# Editing a nanobody against a Corynebacterium HipA family toxin

The target was a Corynebacterium HipA family toxin of a type II toxin-antitoxin system.

Target sequence: MENEAACYQLLTKNKLRIELSKVEVLHDKHGRSRLLVHRFDRTPKGKIPVEDAGQVLGIWPADKYLVSYEDIAQALTKVCASPILATRNLAFQIAVAWLSGNGDLHAKNISIINKGRGFEISPIYDIPSTAVYGDTTMALEIQGSKKDLSQKKFLKFCTSIGLPEKTAMSVANAALLATENAAETILASGNFDTRMNRDLARVLKHRRSAWGA

Starting nanobody, numbered sequentially along the chain: QVQLQESGGGLVQAGGSLRLSCTVSGRLSSRYALGWFRQAAGKGREFVAAMIWNTGNAYHTDSVKGRFTISKDSAKNTMYLQMNSLKPEDTAVYYCAHNNIPIASGNELQYDNWGQGTQVTVSS

The two are predicted to dock like this:
Amino acid sequence: MENEAACYQLLTKNKLRIELSKVEVLHDKHGRSRLLVHRFDRTPKGKIPVEDAGQVLGIWPADKYLVSYEDIAQALTKVCASPILATRNLAFQIAVAWLSGNGDLHAKNISIINKGRGFEISPIYDIPSTAVYGDTTMALEIQGSKKDLSQKKFLKFCTSIGLPEKTAMSVANAALLATENAAETILASGNFDTRMNRDLARVLKHRRSAWGA
Amino acid sequence: QVQLQESGGGLVQAGGSLRLSCTVSGRLSSRYALGWFRQAAGKGREFVAAMIWNTGNAYHTDSVKGRFTISKDSAKNTMYLQMNSLKPEDTAVYYCAHNNIPIASGNELQYDNWGQGTQVTVSS
Repeated sequence: MENEAACYQLLTKNKLRIELSKVEVLHDKHGRSRLLVHRFDRTPKGKIPVEDAGQVLGIWPADKYLVSYEDIAQALTKVCASPILATRNLAFQIAVAWLSGNGDLHAKNISIINKGRGFEISPIYDIPSTAVYGDTTMALEIQGSKKDLSQKKFLKFCTSIGLPEKTAMSVANAALLATENAAETILASGNFDTRMNRDLARVLKHRRSAWGA
Repeated sequence: QVQLQESGGGLVQAGGSLRLSCTVSGRLSSRYALGWFRQAAGKGREFVAAMIWNTGNAYHTDSVKGRFTISKDSAKNTMYLQMNSLKPEDTAVYYCAHNNIPIASGNELQYDNWGQGTQVTVSS
């Protein structure tokens, strides 16, 4: 079971009803795992217009790491039909990325979709844990840093992008719930050595403790 | 407020060159981007080129790569568009645009402030 598949399974418990891409884990005859990610832009009635945050925002591939999460939030509010819903979804993705150790949540991994009422943030996708391999930073800056995202800093981020404090706390609590078993779930997904097991568990336990869990 | 002032447009024969300027003034942060867009008669506004001010990272639409070059003079708060090998299809009103975040976007919805435009006419 791949690291990313484990992260998808983890997020099925999200209380905010934020949509996840549908995934399946497939095995070949040699036991190697592959992740099948079902397209959220395909329906029986045809394609739904989808743009990743980099494409709609116009962020070139070379620049996908040069923006902050505040920059992305502001850019989303300029194009999305419901700025509050878009920023809430982004805040949830950031919180989950931190609490599950995903260091690759950059602009190309955040998409918007138009289901006929304007743009909104698409289902969550491409959510591997990088912390299990020793990469313990966020992909982009948040509140001036890629490290040490405390709950206090997260709430300051949320208010800086226009989310009410009550909404910000709801997002933080939903993310804590969704990532409750992140270390166990991720570590069960593959063959990690004793050091990797200990390091991931320690990192995620510390992050959750800083958020009151 | 951010204000943008374009200059340098005019009439030129095919194969010729023009240099457009965009001077930016007003309340500027240290982190922003500027872009060039154009609008031919009867058509929508389309992306030409953009740059992130701080880094100088610049991007051009495919139809102008190799012919148009975006640059800046930081001391004058001025962005330039050098247009070489001009073609009749380059005829348009050219607009300078300011994005208050450092994203060199090809999407016009990202830009908060726009100049009034300068006409470029390329005769065959």

All structures and outcomes below were computed predictions, not measurements.

## I52R/N57P/A104I

In the nanobody's CDR2, Ile52 grazed target Asp63 and Asn57 hydrogen-bonded to it, while Ala104 in CDR3 made a backbone hydrogen bond to target Trp60. With all three replaced, predicted binding was far weaker. No reliable complex emerged, leaving the cause unresolved.

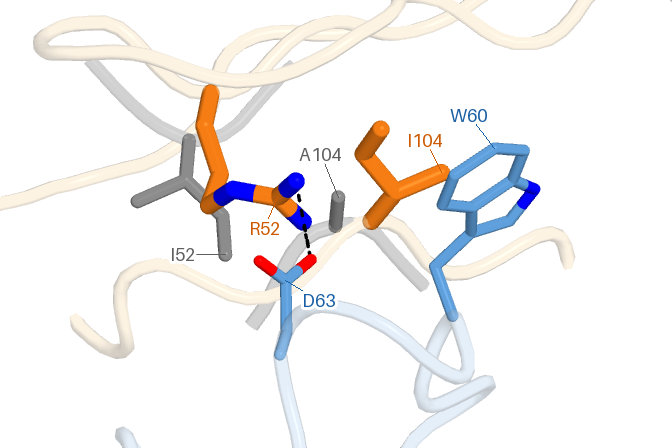
A104I and I52R near target Trp60 and Asp63, with old side chains gray, new ones orange and target residues blue. The close-ups each come from a single predicted structure, whose polar contacts are dashed; the text goes by what most predictions agree on, which may be fewer bonds.

## I101S/S105F/N107L

In CDR3, Ile101 rested against target Asp71, Gln74 and Ala75, while Ser105 and Asn107 skimmed the target's Val56–Gly58 stretch. Predicted affinity fell sharply, and the variant could not be placed confidently. Lost isoleucine packing was one possible cause.

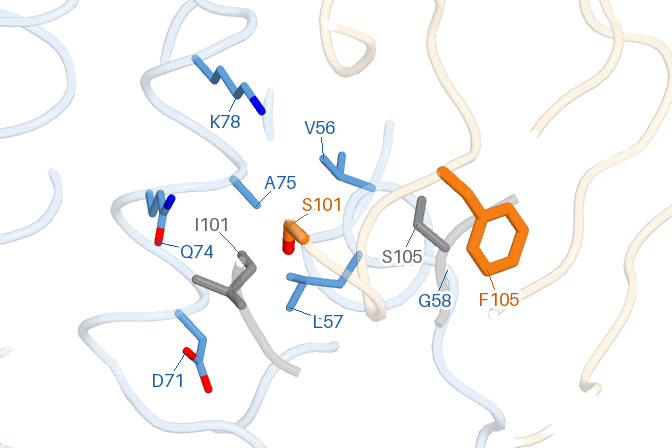
S105F and I101S near target Val56–Gly58, Asp71, Gln74 and Ala75.

## L109E

Leu109 in CDR3 lay against target Val79. Glutamate weakened the modelled interaction. It left that valine and only brushed target Lys78, while contacts shifted elsewhere. A negative charge probably suited this partly hydrophobic site poorly.

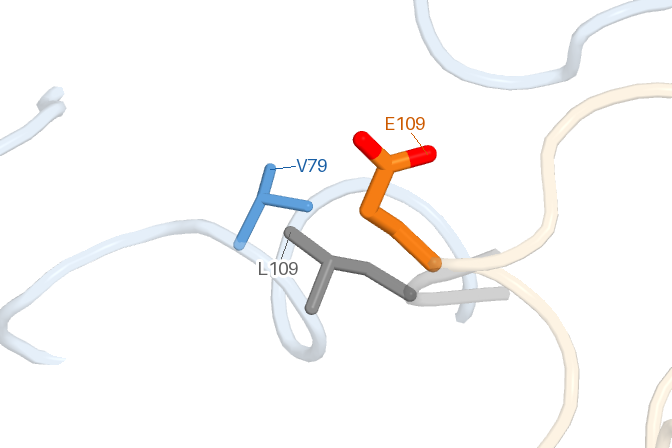
L109E beside target Val79.

## R31Y

Arg31 in CDR1 formed a salt bridge with target Asp71. Tyrosine was predicted to diminish binding greatly. Without a dependable structure, the effect of losing the charge could not be distinguished from that of adding a rigid ring.

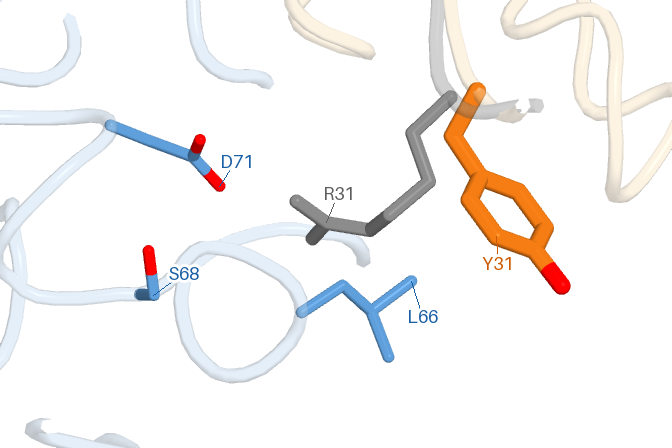
R31Y overlaid on the earlier pose, near target Leu66, Ser68 and Asp71.

## N99L/P102G/Q110L

Nanobody Asn99 hydrogen-bonded to target Lys78, and nanobody Pro102 touched target Asp71. Further along CDR3, Gln110 contacted target Ala75, Lys78 and Val79. The combination was predicted to be severely damaging and gave no trustworthy pose. Exchanging proline for glycine may have loosened the loop, although that edit was not isolated.

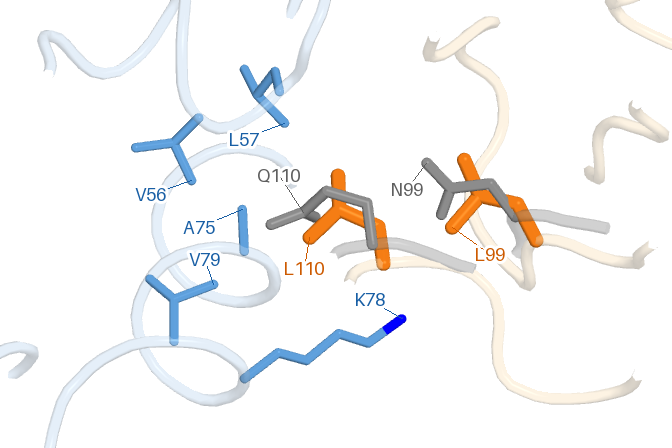
Q110L and N99L near target Ala75, Lys78 and Val79.

## I101V/D112F

This variant shortened nanobody Ile101, which lay along the target's Asp71–Ala75 helical segment, and replaced nanobody Asp112, the salt-bridge partner of target Lys78. Predicted binding became much weaker. The binding mode was uncertain, but reduced packing and lost charge pairing may both have contributed.

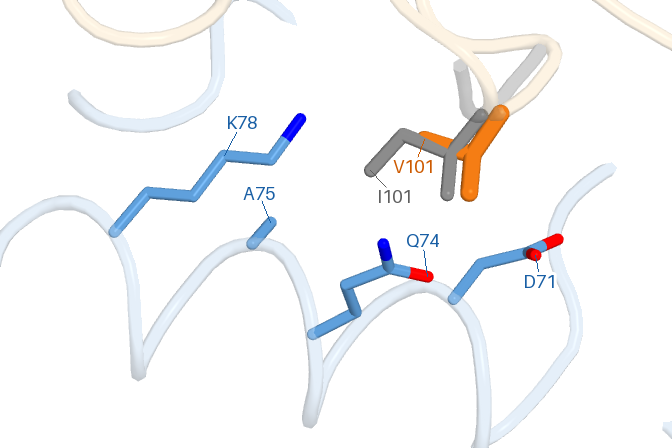
I101V overlaid on the earlier pose, near target Asp71, Gln74, Ala75 and Lys78.

## I103E/A104S/D112Y

Nanobody Ile103 packed against target Gly58 and Ile59, while nanobody Ala104 and Asp112 engaged target Trp60 and Lys78, respectively. Editing all three brought a steep fall in predicted affinity. No convincing complex was obtained; placing glutamate against a nonpolar surface was a plausible liability.

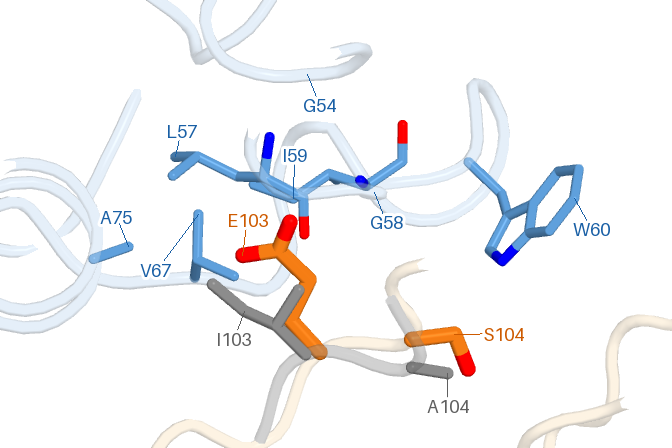
I103E and A104S overlaid on the earlier pose, near target Gly58, Ile59 and Trp60.

## N57H/Y59F

Nanobody Asn57 and Tyr59 both hydrogen-bonded to target Asp63, and the tyrosine also leaned on target Trp60. The modelled interaction got far weaker, with no reliable pose. Phenylalanine lacks tyrosine's hydroxyl, so the paired edits may have disrupted bonding to the aspartate.

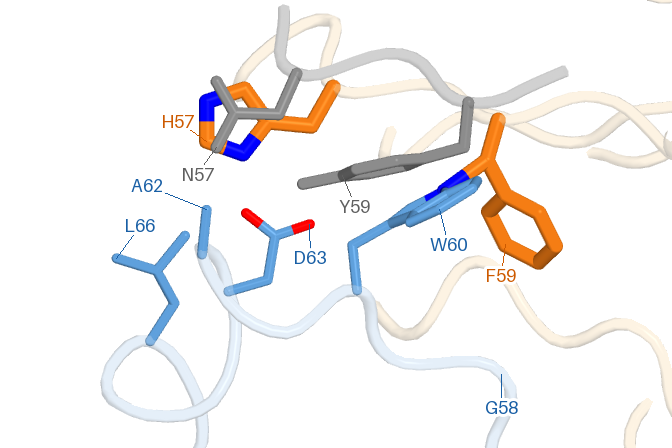
Y59F and N57H near target Trp60 and Asp63.

## A104Y/N107W

Large aromatics replaced nanobody Ala104, whose backbone bonded to target Trp60, and nanobody Asn107, which grazed target Val56. Together they were predicted to diminish binding severely. The rings may have crowded the interface, but the structure was too uncertain to tell.

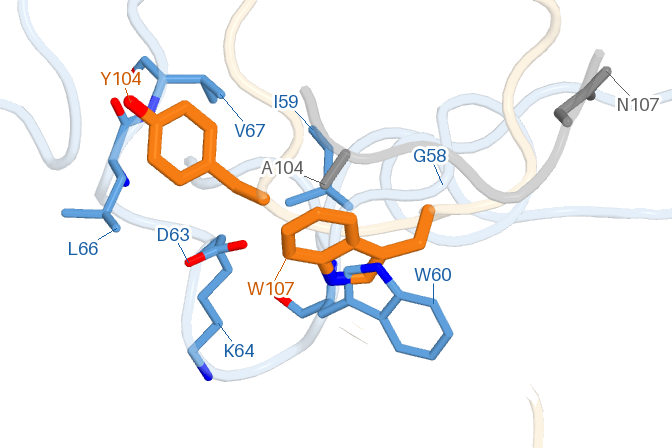
A104Y and N107W overlaid on the earlier pose, near target Gly58–Trp60 and Asp63.

## N107E

Here nanobody Asn107 alone was changed, from its position in light contact with target Val56. Predicted affinity dropped steeply, and no confident placement was found. So slight an original contact did not explain the loss.

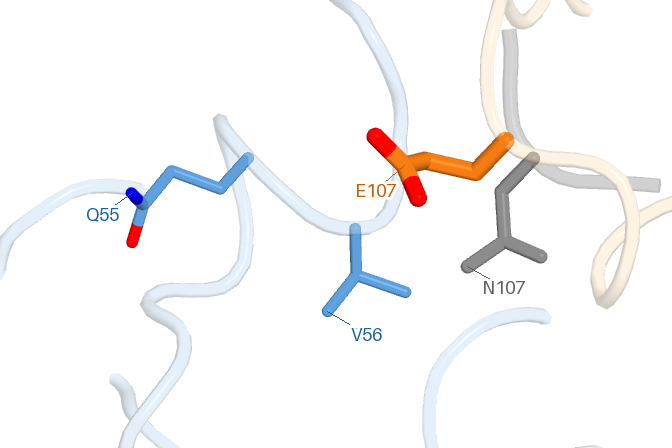
N107E near target Gln55 and Val56.

## L109R

Still on the starting nanobody, arginine replaced Leu109 beside target Val79. Predicted binding was stronger, and this variant became the working design. Arg109 kept the valine contact and added a salt bridge to target Glu51, probably because it combines a hydrocarbon stem with a positive tip. That acidic neighbour could also explain the L109E result. Elsewhere, nanobody Gly106 gained a backbone bond to target Gly58, while the salt bridge to target Asp71 and the hydrogen bonds to target Asp63 disappeared.

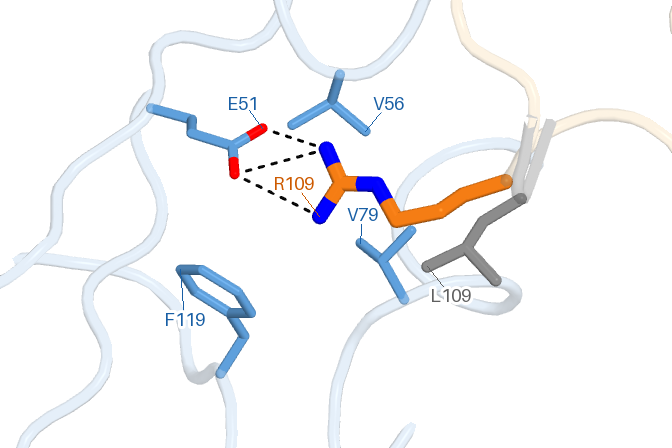
L109R near target Glu51, Val56, Val79 and Phe119.

## Y59E/I103T/N107M

In the working design, Tyr59 touched target Trp60, Ile103 met target Val67 and Asp71, and Asn107 bonded to the target backbone at Gln55 and Val56. Replacing them was predicted to be damaging. Nanobody Glu59 kept the tryptophan contact but sat near target Asp63, suggesting charge repulsion. Nanobody Thr103 and Met107 packed against target Ile59 and Gly58, respectively, and losing the asparagine's hydrogen bonds may have added to the cost.

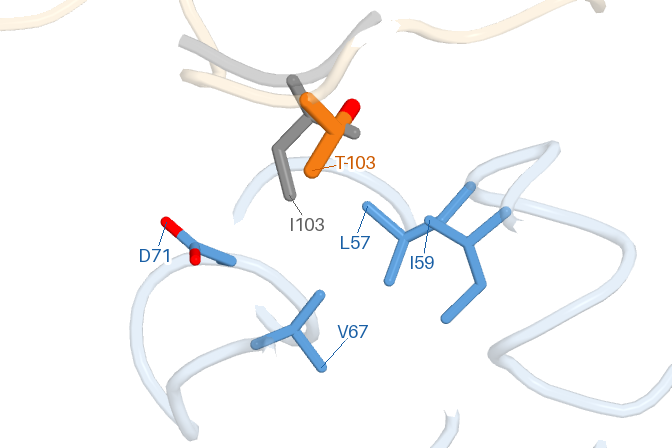
I103T near target Leu57, Ile59, Val67 and Asp71.

## G106L/R109K/D112T

Nanobody Gly106 shared a backbone hydrogen bond with target Gly58, while nanobody Arg109 and Asp112 paired with target Glu51 and Lys78. The edits were predicted to be tolerated, with little net change, and were not carried forward. Both salt bridges vanished, although Thr112 still touched the target lysine. Leu106 kept the backbone bond and added packing against target Gly58 and Trp60. Along with restored hydrogen bonds from nanobody Tyr59 and Ala104, this may have offset the losses.

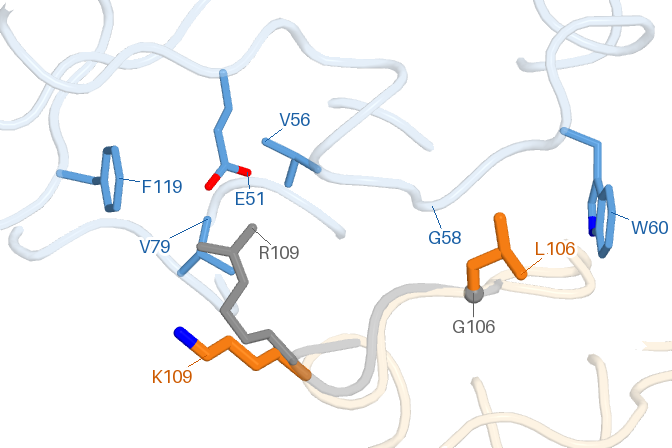
R109K and G106L near target Glu51, Gly58, Trp60 and Val79.

## N57R/Q110L

Nanobody Asn57 now had no steady contact, whereas nanobody Gln110 hydrogen-bonded to target Val56, Ala75 and Lys78 and touched target Leu57. Predicted affinity rose, and both edits entered the working design. Arg57 formed a salt bridge with target Asp63, to which nanobody Tyr59 also bonded again. Leu110 nestled against target Leu57, Ala75 and Lys78, retaining its backbone bond to the lysine. Charge pairing, hydrophobic fit or both could have been responsible.

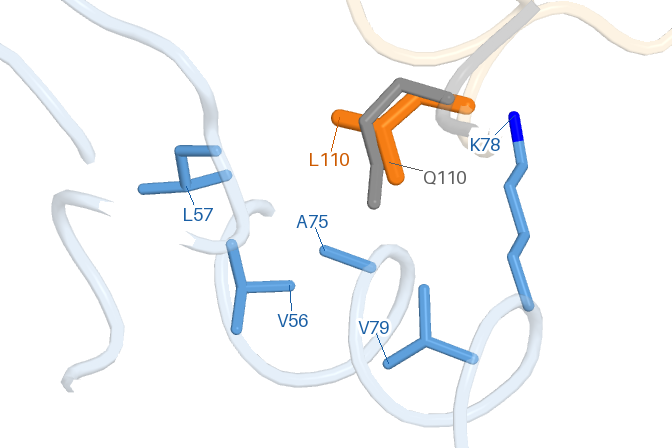
Q110L near target Val56, Leu57, Ala75 and Lys78.

## Y59F/I101Q/R109A

Nanobody Tyr59 engaged target Trp60 and Asp63. In CDR3, Ile101 lay along the target helix from Asp71 to Lys78, and Arg109 reached target Glu51 and Val79. The modelled interaction weakened greatly, leaving no credible pose. Disturbing three parts of the interface at once probably removed too much support.

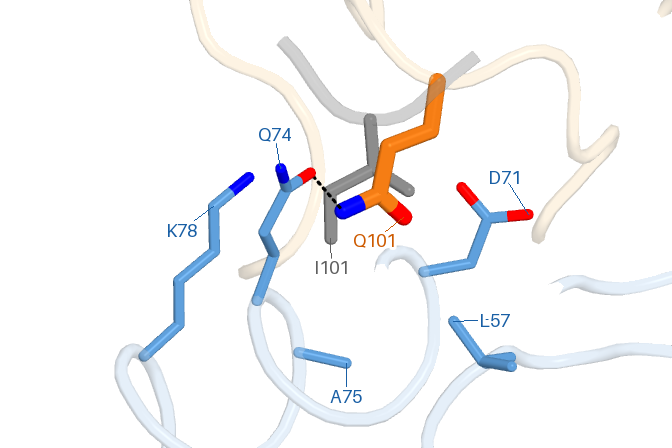
I101Q near target Leu57, Asp71, Gln74, Ala75 and Lys78.

## N99S/G106R/L110I

Within CDR3, Asn99 hydrogen-bonded to target Lys78, Gly106 bonded to target Gly58, and Leu110 sat against target Leu57, Ala75 and Lys78. These edits were predicted to boost binding and joined the working design. Arg106 preserved the backbone bond, added a hydrogen bond to the backbone of target Ile59 and lay against target Trp60. Nanobody Ile101 also reached target Leu57, and nanobody Ala104 regained its bond to the tryptophan. Because Ser99 and Ile110 made only faint contacts, the arginine was a plausible contributor, though it was never tested alone.

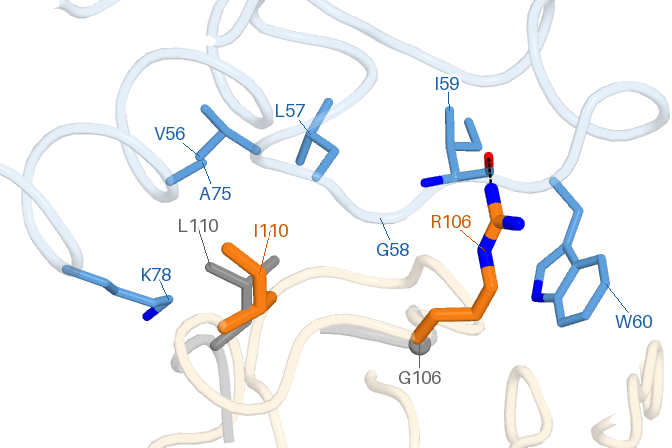
L110I and G106R near target Val56–Trp60, Ala75 and Lys78.

## N54D

Asn54 in CDR2 had no persistent contact with the target. Aspartate left predicted binding essentially unchanged and was not retained. It too found no steady partner, probably because this position lay outside the interface.

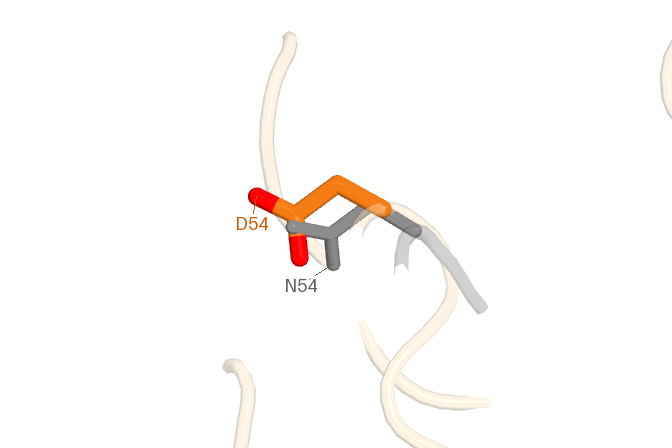
N54D, with no target residue close enough to be drawn.

## The final design: N57R/N99S/G106R/L109R/Q110I

The best design had far stronger predicted binding than the starting nanobody, and its interface was modelled with confidence.

Final sequence: QVQLQESGGGLVQAGGSLRLSCTVSGRLSSRYALGWFRQAAGKGREFVAAMIWNTGRAYHTDSVKGRFTISKDSAKNTMYLQMNSLKPEDTAVYYCAHSNIPIASRNERIYDNWGQGTQVTVSS

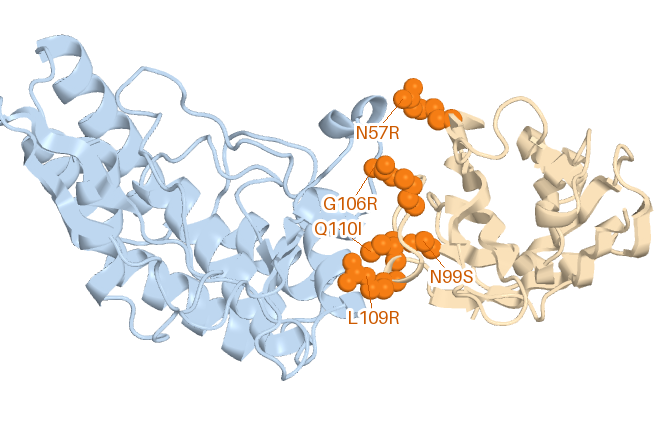
The final complex, with the target pale blue, the nanobody pale orange and side chains differing from the start as orange spheres.

The predictions favored an interface carried mainly by CDR3. Hydrophobic Ile101 covered target Leu57 and the Asp71–Lys78 helix, and Ile103 met target Ile59. Nanobody residues 104–107 hydrogen-bonded along the target's Val56–Trp60 stretch, with a small alanine at 104, a long arginine at 106 and a neutral asparagine at 107. Nanobody Phe47 and Tyr59 supplied aromatic packing against target Trp60, with the tyrosine also bonding to target Asp63.

Around this core, the favored design paired opposite charges: nanobody Arg57, Arg109 and Asp112 with target Asp63, Glu51 and Lys78, respectively. Nanobody position 110 accommodated aliphatic side chains in the improved combinations. The predictions argued most directly against glutamate at nanobody positions 107 and 109 and tyrosine at 31. Polar replacements at 101 or 103, larger residues at 104 and loss of tyrosine at 59 also appeared unfavorable, although that evidence came only from combined edits.